# Designing a minibinder against a rhodanese domain-containing protein

The target is a rhodanese domain-containing protein from *Catenovulum agarivorans*.

Target sequence: MTELITVQAYLAQVTKQVSEITPEQLIGRLKNHKDNDGKLVIIDVRETAEYSAGAIPCAKHIPRGILEMYIHDHLSALGKLSAEQEIILYCRSGGRSALAALSLQNMGFNNVFSLAGGFVGYSACELDS

Starting binder, the first baseline: GERERRRRRLRAEMRRLYRQLKAADRRYNRIVGRHGISSPEARRYYEQVVKPIERRFMAVIRELKAQ

Structure prediction before any mutation:
Amino acid sequence: MTELITVQAYLAQVTKQVSEITPEQLIGRLKNHKDNDGKLVIIDVRETAEYSAGAIPCAKHIPRGILEMYIHDHLSALGKLSAEQEIILYCRSGGRSALAALSLQNMGFNNVFSLAGGFVGYSACELDS
Amino acid sequence: GERERRRRRLRAEMRRLYRQLKAADRRYNRIVGRHGISSPEARRYYEQVVKPIERRFMAVIRELKAQ
Repeated sequence: MTELITVQAYLAQVTKQVSEITPEQLIGRLKNHKDNDGKLVIIDVRETAEYSAGAIPCAKHIPRGILEMYIHDHLSALGKLSAEQEIILYCRSGGRSALAALSLQNMGFNNVFSLAGGFVGYSACELDS
Repeated sequence: GERERRRRRLRAEMRRLYRQLKAADRRYNRIVGRHGISSPEARRYYEQVVKPIERRFMAVIRELKAQ
């Protein structure tokens, strides 16, 4: 008998296969702007209305549903198309971006991170210190 | 002063709303898993629970940034 898995079970499996970055780590990297000069790529994979309402500094918007179709052109336009390019993906709370990270890893990107807690976690962390 | 007390209240509210939002998200995901994202159950829970909490959370965030 074939048994379907829940989204919770699936995300647990995916999370084991992807790398995460914490809000604290990302905030630290954004404050250290010299190390960010031309190298840090942050992609907001939320929908347009979410992005328009507020985003993490320096993030570019590529909705989850078109990410794989656009990622090569996006990185190439920045002069950053390589397997080793660090890419930080985030969504609202971490689920969509973990799925996106796995998808980019399957395309051969080997330095992809999903932001744990997503935009809401980042926002809370940014203001809680 | 008054500004510092207000900021402390807002940060406490932010933390409370963040915890509520995480819990609401977990329940929403279970409802979506059981009934589907387009189900009346999922749409009702999102509109009545998740969205209002997130709106309040983001309002507090904006207010803290204006400080």

Every structure here is modelled, and every gain, loss or tie between designs is a computed estimate, not a measurement.

## The charged corner at R92

What happens when D25, on the binder's helix 1, becomes a tyrosine (D25Y)? The variant is predicted to bind about as tightly as the baseline, which stays in place. In the baseline, D25 forms a salt bridge with the target's R92. Y25 gives up that charge pairing and instead lies against the target's R92 and S93. Contact from a large aromatic side chain probably makes up for the lost charge attraction, leaving little to choose between the two.

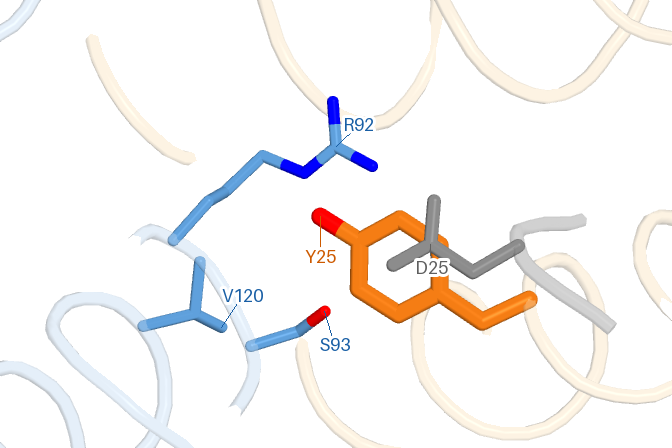
D25Y beside the target's R92, S93 and V120, with the old side chain in gray, the new one in orange and the target's residues in blue. Only one of the repeated predictions is pictured each time, with dashes for its possible hydrogen bonds; some don't hold up in repeat predictions, and the text doesn't count them.

Across on helix 2, how does the design respond to a tryptophan at position 54 (E54W)? It is predicted to bind more weakly, so the baseline is kept. The original E54 both touches the target's R92 and forms a salt bridge with it. For W54 the model gives no placement that can be trusted, so its new contacts can't be described. What is certain is that tryptophan carries no negative charge, and losing that partner for a positively charged arginine is a likely part of the cost.

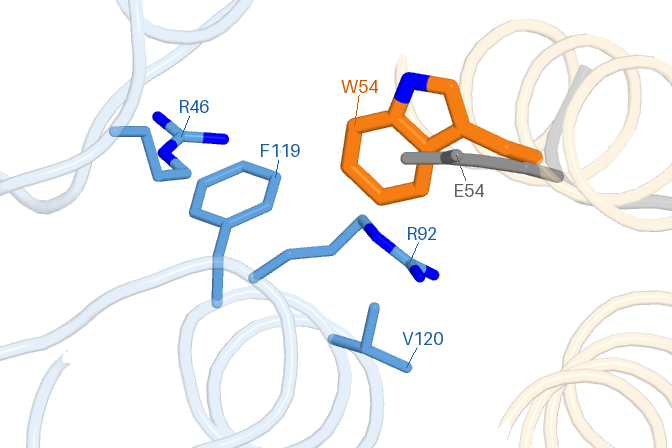
E54W, with the target's R46, R92, F119 and V120 drawn.

## The greasy contacts at L127 and V120

What does a proline do at position 64, near the end of helix 2 (L64P)? The change is predicted to bind far more weakly, and the baseline goes on unchanged. L64 rests against the target's L127, one greasy side chain against another. With P64, the modelled complex is too uncertain to read contacts from. Proline is smaller than leucine and fits poorly within a helix, so both the contact and the helix that carries it may suffer.

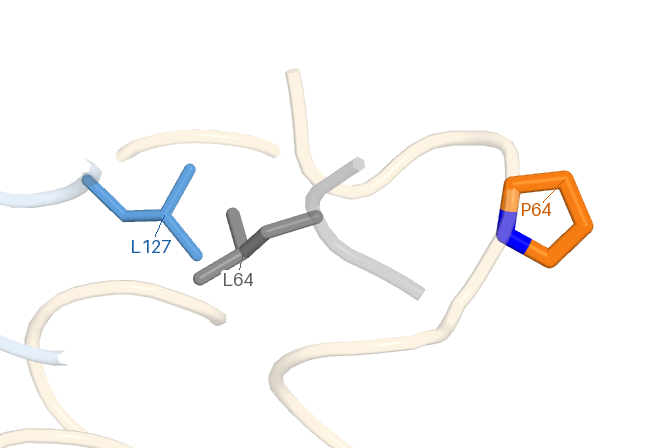
L64P laid onto the earlier design's pose, with the target's L127 drawn.

Suppose two leucines turn polar together, one on each helix: L21Q/L64N. How does the pair fare? It is predicted to bind far more weakly than the baseline, which again carries forward. In the baseline, L21 sits against the target's V120 and L64 against the target's L127. Neither replacement has a dependable modelled position. Polar side chains are a poor match for greasy neighbours, which probably explains the direction of the result, but this round can't say how much of the loss belongs to either mutation.

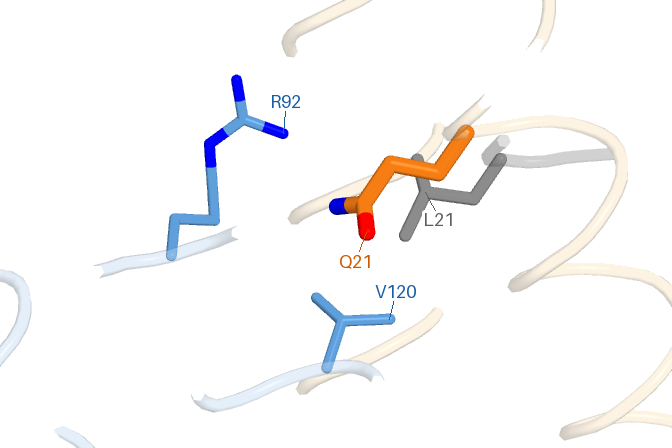
L21Q, with the target's R92 and V120 drawn.

## The helix 2 face, from V120 to L127

Is one aromatic as good as another at position 57, on helix 2 (F57W)? The variant is predicted to bind far more weakly, and the baseline keeps its phenylalanine. F57 lies against the target's V120, S123 and A124. Tryptophan is also aromatic and mostly greasy, but it is larger, and the model finds no reliable arrangement for it. The extra bulk is the likeliest problem, as if the space here suits phenylalanine and little more.

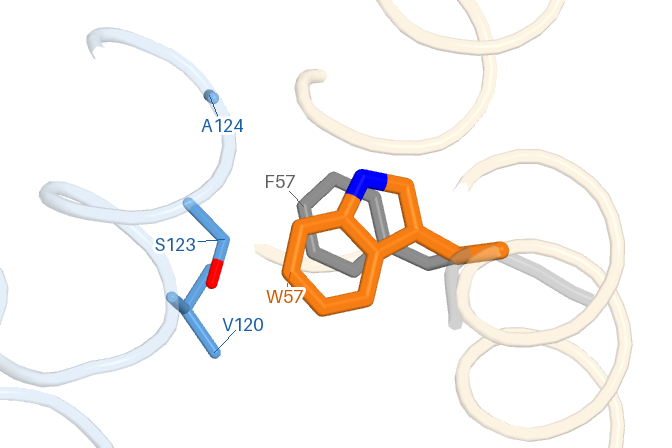
F57W, with the target's V120, S123 and A124 drawn.

What if two charged residues of helix 2 are swapped for uncharged ones at once, in E54A/K65I? The double mutant is predicted to bind far more weakly, so neither mutation is adopted. In the baseline, E54 touches and pairs with the target's R92, while K65 forms a salt bridge with the target's E126 and also lies along the target's L127. The variant's interface isn't modelled with confidence. Removing two charges that each face an opposite charge plausibly hurts, though the two contributions can't be separated here.

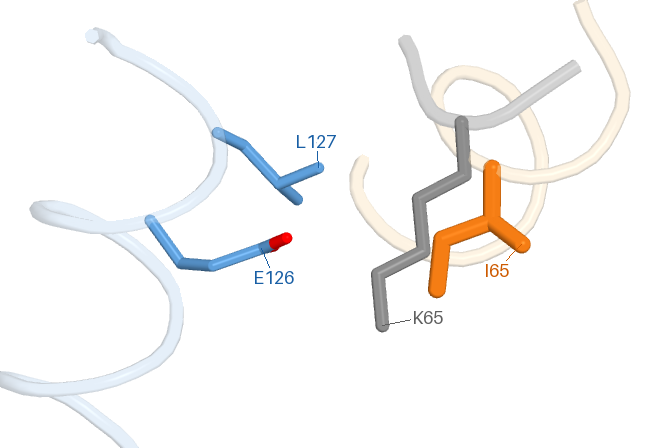
K65I, with the target's E126 and L127 drawn.

## The helix 1 face at A124

How does M14, on helix 1, compare with a tyrosine in the same place (M14Y)? The tyrosine version is predicted to bind far more weakly, and the baseline retains M14. That methionine is in contact with the target's A124, L127 and D128. No trustworthy pose emerges for Y14. Methionine is slim and flexible, whereas tyrosine is bulky and rigid, so a poor fit among these residues is a reasonable guess.

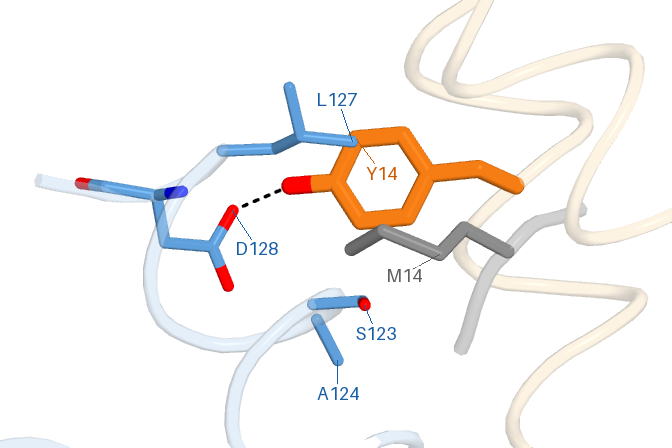
M14Y, with the target's S123, A124, L127 and D128 drawn.

One turn further along helix 1, does Y18 need its hydroxyl group, which Y18F removes? The two versions are predicted to bind about equally well, and the baseline keeps its tyrosine. Y18 lies against the target's V120, G121 and A124, and F18 touches exactly the same residues. The aromatic ring appears to do the work in this pairing, with the hydroxyl adding little that the model can detect.

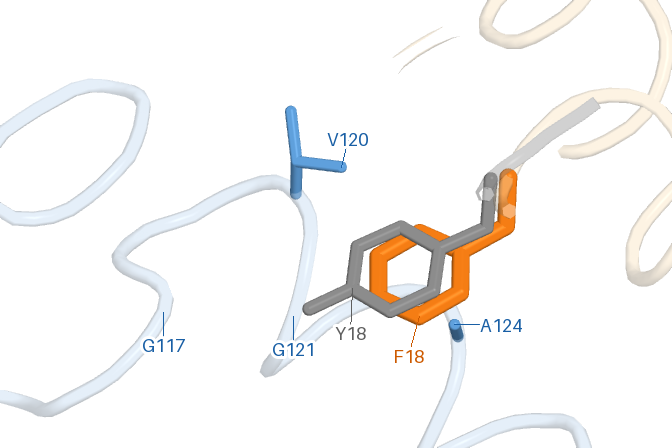
Y18F, with the target's G117, V120, G121 and A124 drawn.

## Near Q8, then back to R92

What follows from reversing the charge at position 30, toward the far end of helix 1 (R30E)? The mutation is predicted to bind far more tightly, and the design carrying E30 becomes the new baseline. Yet the contacts hardly change: R30 only grazes the target's Q8, and so does E30. The switch from positive to negative may matter through its wider surroundings, but nothing in the modelled contacts shows how, so the cause of this large gain stays open.

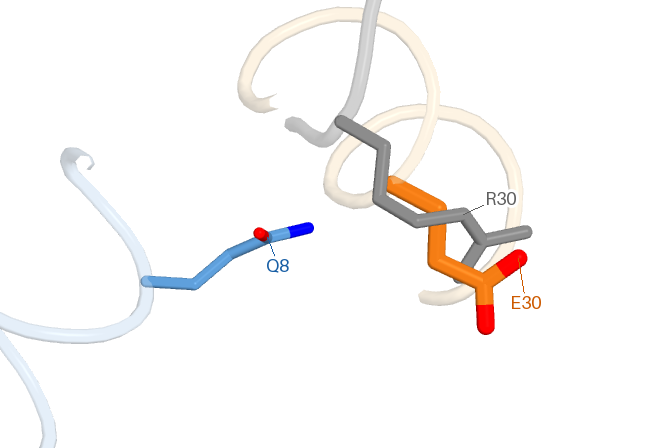
R30E, with the target's Q8 drawn.

With E30 in place, how does a greasy isoleucine perform at position 54 (E54I)? This version is predicted to bind more weakly, and the baseline holds on to E54. Before the mutation, E54 touches the target's R92 and forms a salt bridge with it. I54 still touches R92, but the salt bridge is gone. Contact alone seems not to be enough: facing a positive arginine, the negative charge is probably what counts.

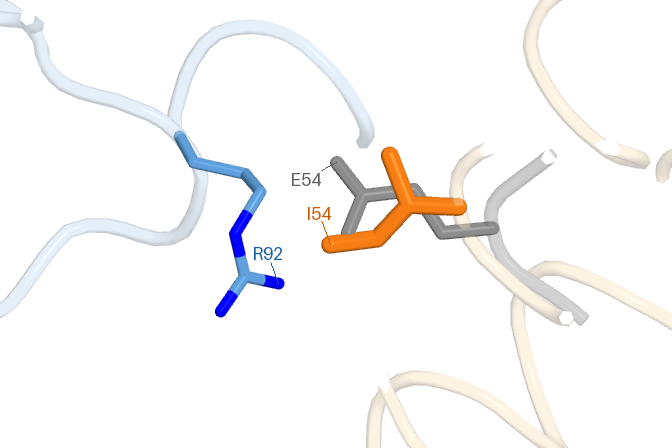
E54I, with the target's R92 drawn.

## The L127 to S129 end

What becomes of R11, near the start of helix 1, when it is cut down to a serine (R11S)? The shortened version is predicted to bind more weakly, leaving the baseline as it was. In the current baseline, the side chain of R11 hydrogen-bonds to the backbone of the target's L127 and S129. S11 makes only slight contact with those two residues. Serine is both short and uncharged, so it probably can't replace what the long, positive arginine offers.

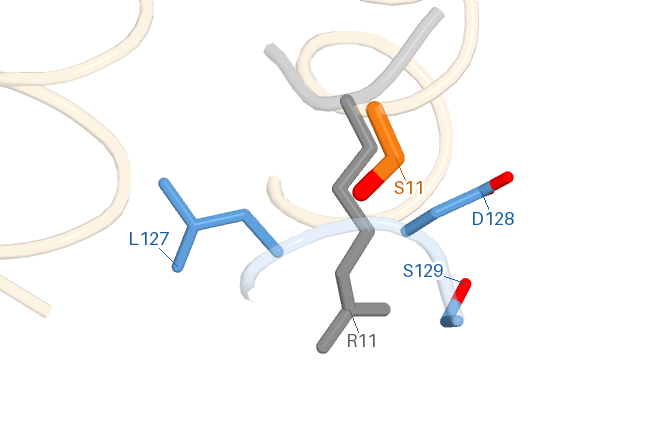
R11S, with the target's L127, D128 and S129 drawn.

Can a leucine stand in for its near twin, isoleucine, at position 61 of helix 2 (I61L)? It is predicted to bind more weakly, and I61 remains in the baseline. I61 lies against the target's S123 and L127. L61 keeps both and adds the target's F119, while the binder's M58 newly reaches the target's A53. In exchange, M14 loses its contact with the target's D128, and K65 its contact with L127. The two side chains are equally large and equally greasy, so their different branching may be what disturbs the neighbours.

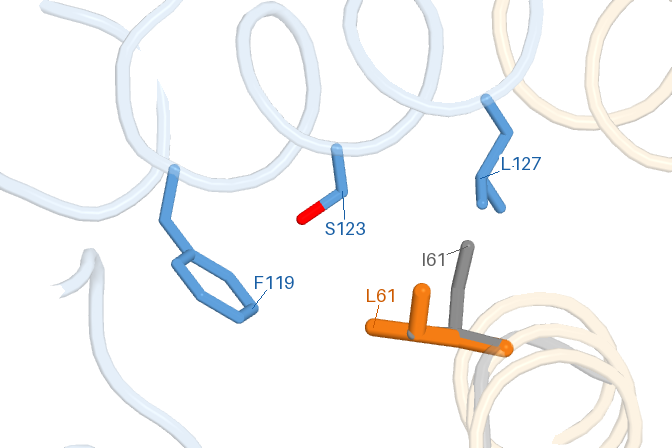
I61L, with the target's F119, S123 and L127 drawn.

Would an aromatic side chain serve at position 11 (R11Y)? The design is predicted to bind more weakly with it, and R11 stays in the baseline. Y11 still hydrogen-bonds to the backbone of the target's L127 and now lies against that residue too, but the bond to S129's backbone disappears. Nearby, the binder's K65 trades its contact with L127 for a salt bridge with the target's E126. Tyrosine lacks arginine's positive charge, as serine does, and that shared loss may be why both fall short.

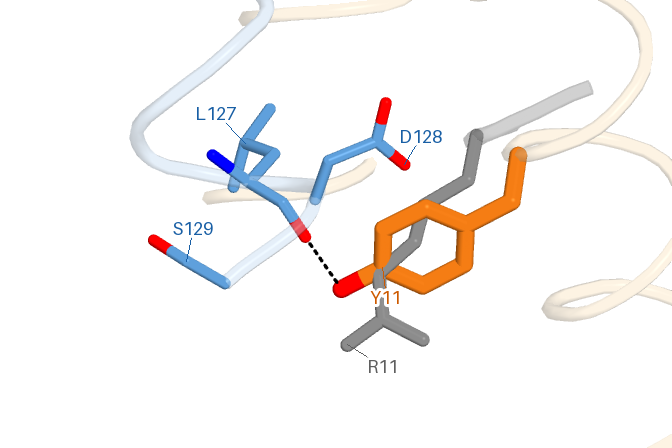
R11Y, with the target's L127, D128 and S129 drawn.

How does the design take a much larger greasy residue at position 64 (L64W)? It is predicted to bind more weakly, so the baseline keeps L64. W64 still lies against the target's L127, just as L64 does. The differences are around it. R11 gains contact with L127 but loses its hydrogen bond to S129's backbone, R15 no longer lies against the target's D128, and K65 swaps its contact with L127 for a salt bridge with E126. The added bulk seems to push the neighbours out of a better arrangement.

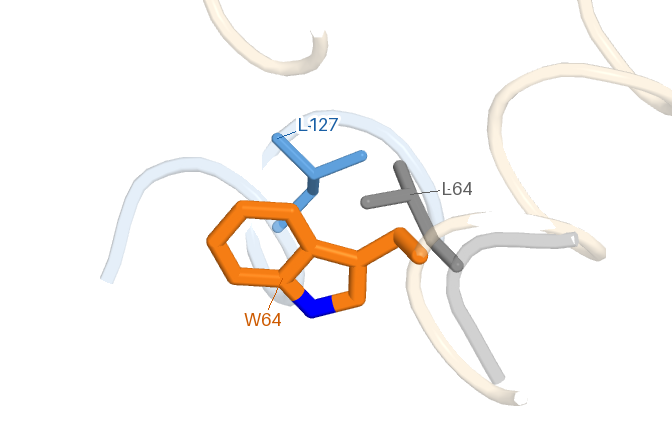
L64W, with the target's L127 drawn.

## From T6 and Q8 to V7

What can a side chain do at position 33, at the end of helix 1, where the baseline has only a glycine (G33D)? The mutation is predicted to bind more tightly, and D33 joins E30 in the new baseline. G33 barely meets the target's T6 and Q8. D33 lies against both, hydrogen-bonds to T6, and uses its side chain to hydrogen-bond to the backbone of Q8. Glycine has no side chain to offer, so the gain plausibly comes from placing a polar, charged one beside polar partners.

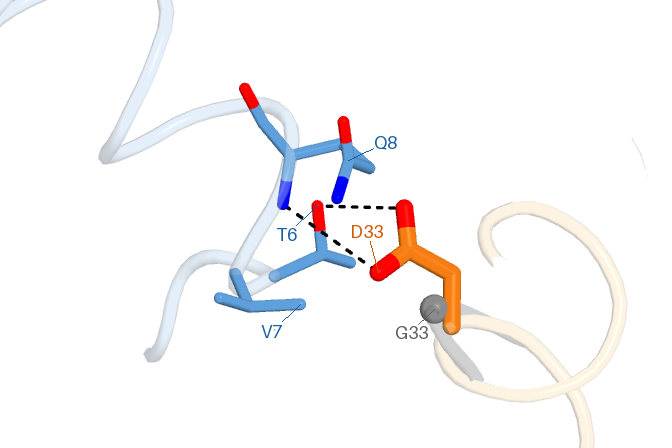
G33D, with the target's T6, V7 and Q8 drawn.

Back on helix 2, how does a negative charge fare at position 57 (F57E)? It is predicted to bind far more weakly, and F57 stays in the baseline. The phenylalanine sits against the target's V120, S123 and A124, while E57 has no position the model can vouch for. A charged side chain is ill suited to a place where a greasy ring meets valine and alanine, which probably accounts for much of the drop.

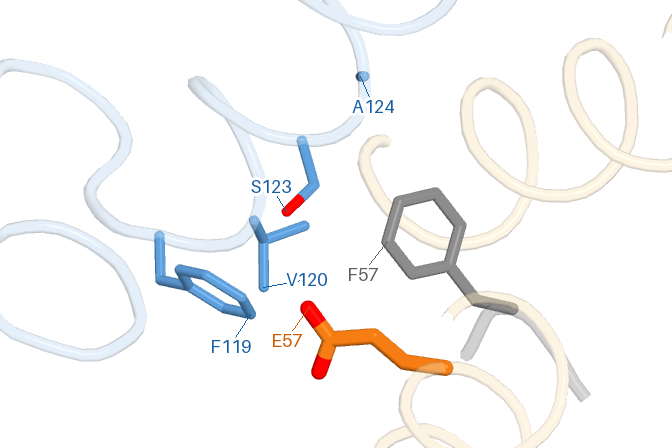
F57E, with the target's F119, V120, S123 and A124 drawn.

If R11 keeps its positive charge but changes its shape, as in R11K, what follows? The lysine version is predicted to bind about as tightly as the baseline, which doesn't change. R11 hydrogen-bonds to the backbone of the target's L127 and S129, whereas K11 has only light contact with L127, D128 and S129. The visible bonds therefore don't explain the tie. Lysine is long and positive like arginine, and that likeness may be what preserves the predicted binding.

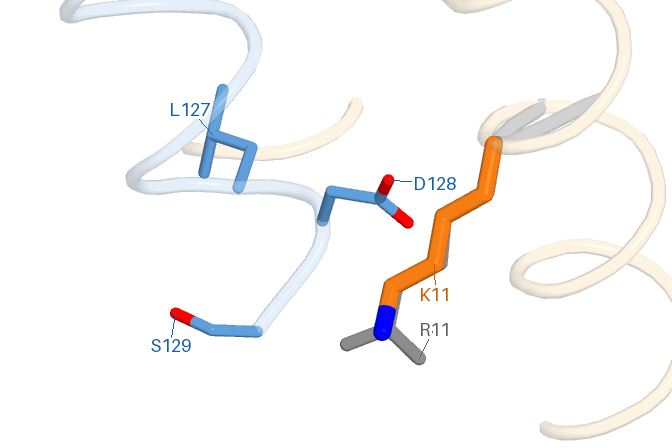
R11K, with the target's L127, D128 and S129 drawn.

And in the loop between the helices, what does an arginine do in place of I37 (I37R)? It is predicted to bind about equally well, and the baseline keeps I37. The isoleucine has no lasting contact with the target. R37 manages only a light touch on the target's V7, while the binder's D33 loses its hydrogen bond to T6. A faint gain and a nearby loss may roughly cancel.

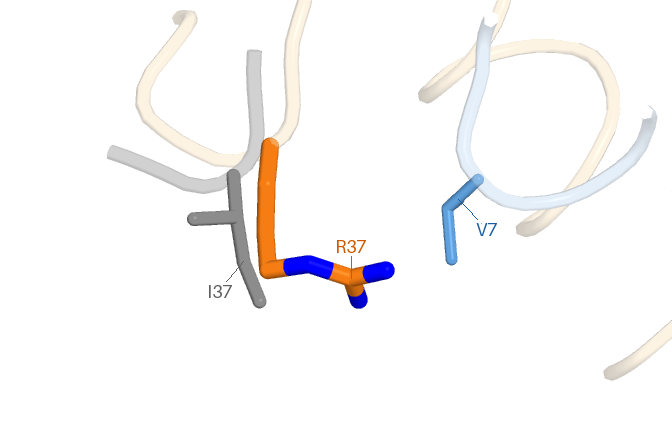
I37R, with the target's V7 drawn.

## A124 and R92 together

What does the design make of two changes at once, one on each helix: Y18H/E54D? The pair is predicted to bind more tightly than the baseline, and both mutations are adopted. H18 keeps contact with the target's A124 but gives up V120 and G121. D54 keeps the salt bridge with the target's R92 while losing the broader contact that E54 has. The binder's F57 also lets go of A124. On these contacts alone, a gain isn't what one would expect, and with the mutations made together, neither can be given the credit.

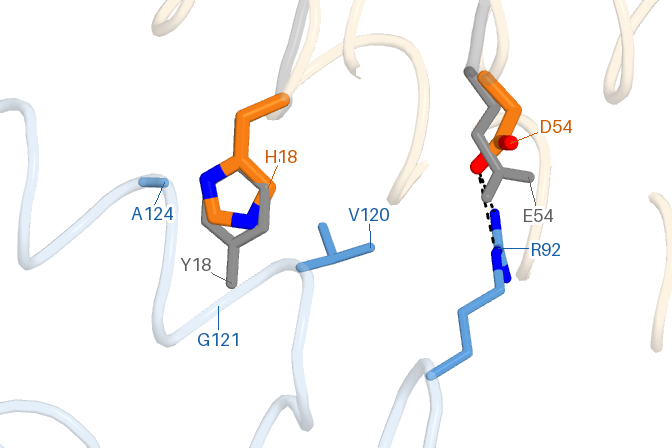
Y18H/E54D, with the target's R92, V120, G121 and A124 drawn.

The best design overall is this last one, carrying R30E, G33D, Y18H and E54D. It is predicted to bind far more tightly than the starting binder, and its interface is modelled with confidence.

Final binder: GERERRRRRLRAEMRRLHRQLKAADRRYNEIVDRHGISSPEARRYYEQVVKPIDRRFMAVIRELKAQ

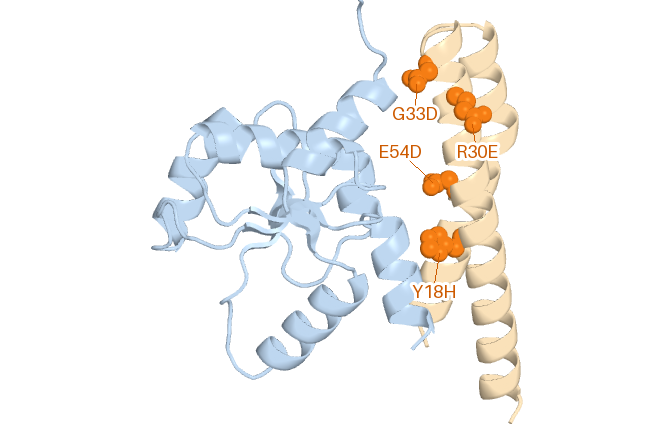
The whole final complex, with the target in pale blue, the binder in pale orange and the side chains that differ from the start shown as orange spheres.

## What this target wants from a binder

The predictions favor a greasy center of well-matched size. Position 57 does best with phenylalanine; both a larger ring and a negative charge cost a great deal. Position 64 favors leucine against the target's L127, since proline and tryptophan each weaken the design. Position 61 prefers isoleucine even to leucine, and position 14 prefers methionine to tyrosine. Leucine at 21 looks worth keeping beside V120, though its polar replacement was only tried together with one at 64.

Around that center, charge matters. At position 54, a negative side chain facing the target's R92 is favored: every uncharged replacement does worse, while aspartate, which keeps the salt bridge, appears in the best design. Position 25 also faces R92 but is more forgiving, as tyrosine matches aspartate. Position 11 favors a long, positive side chain near L127 to S129, with arginine and lysine about equal. Lysine at 65 is a sensible choice beside E126 and L127, but its replacement was tested only alongside a change at 54.

At the T6 and Q8 end, aspartate at 33 is favored for the polar contacts it adds. Glutamate at 30 is strongly favored over arginine, for reasons the contacts don't reveal. Position 18 accepts tyrosine or phenylalanine equally, and histidine works in combination with aspartate at 54. The loop at 37 seems to matter little.

The main things to avoid are oversized rings in the greasy center, polar or charged groups pointed at V120, A124 or L127, and the loss of negative charge at position 54 opposite R92.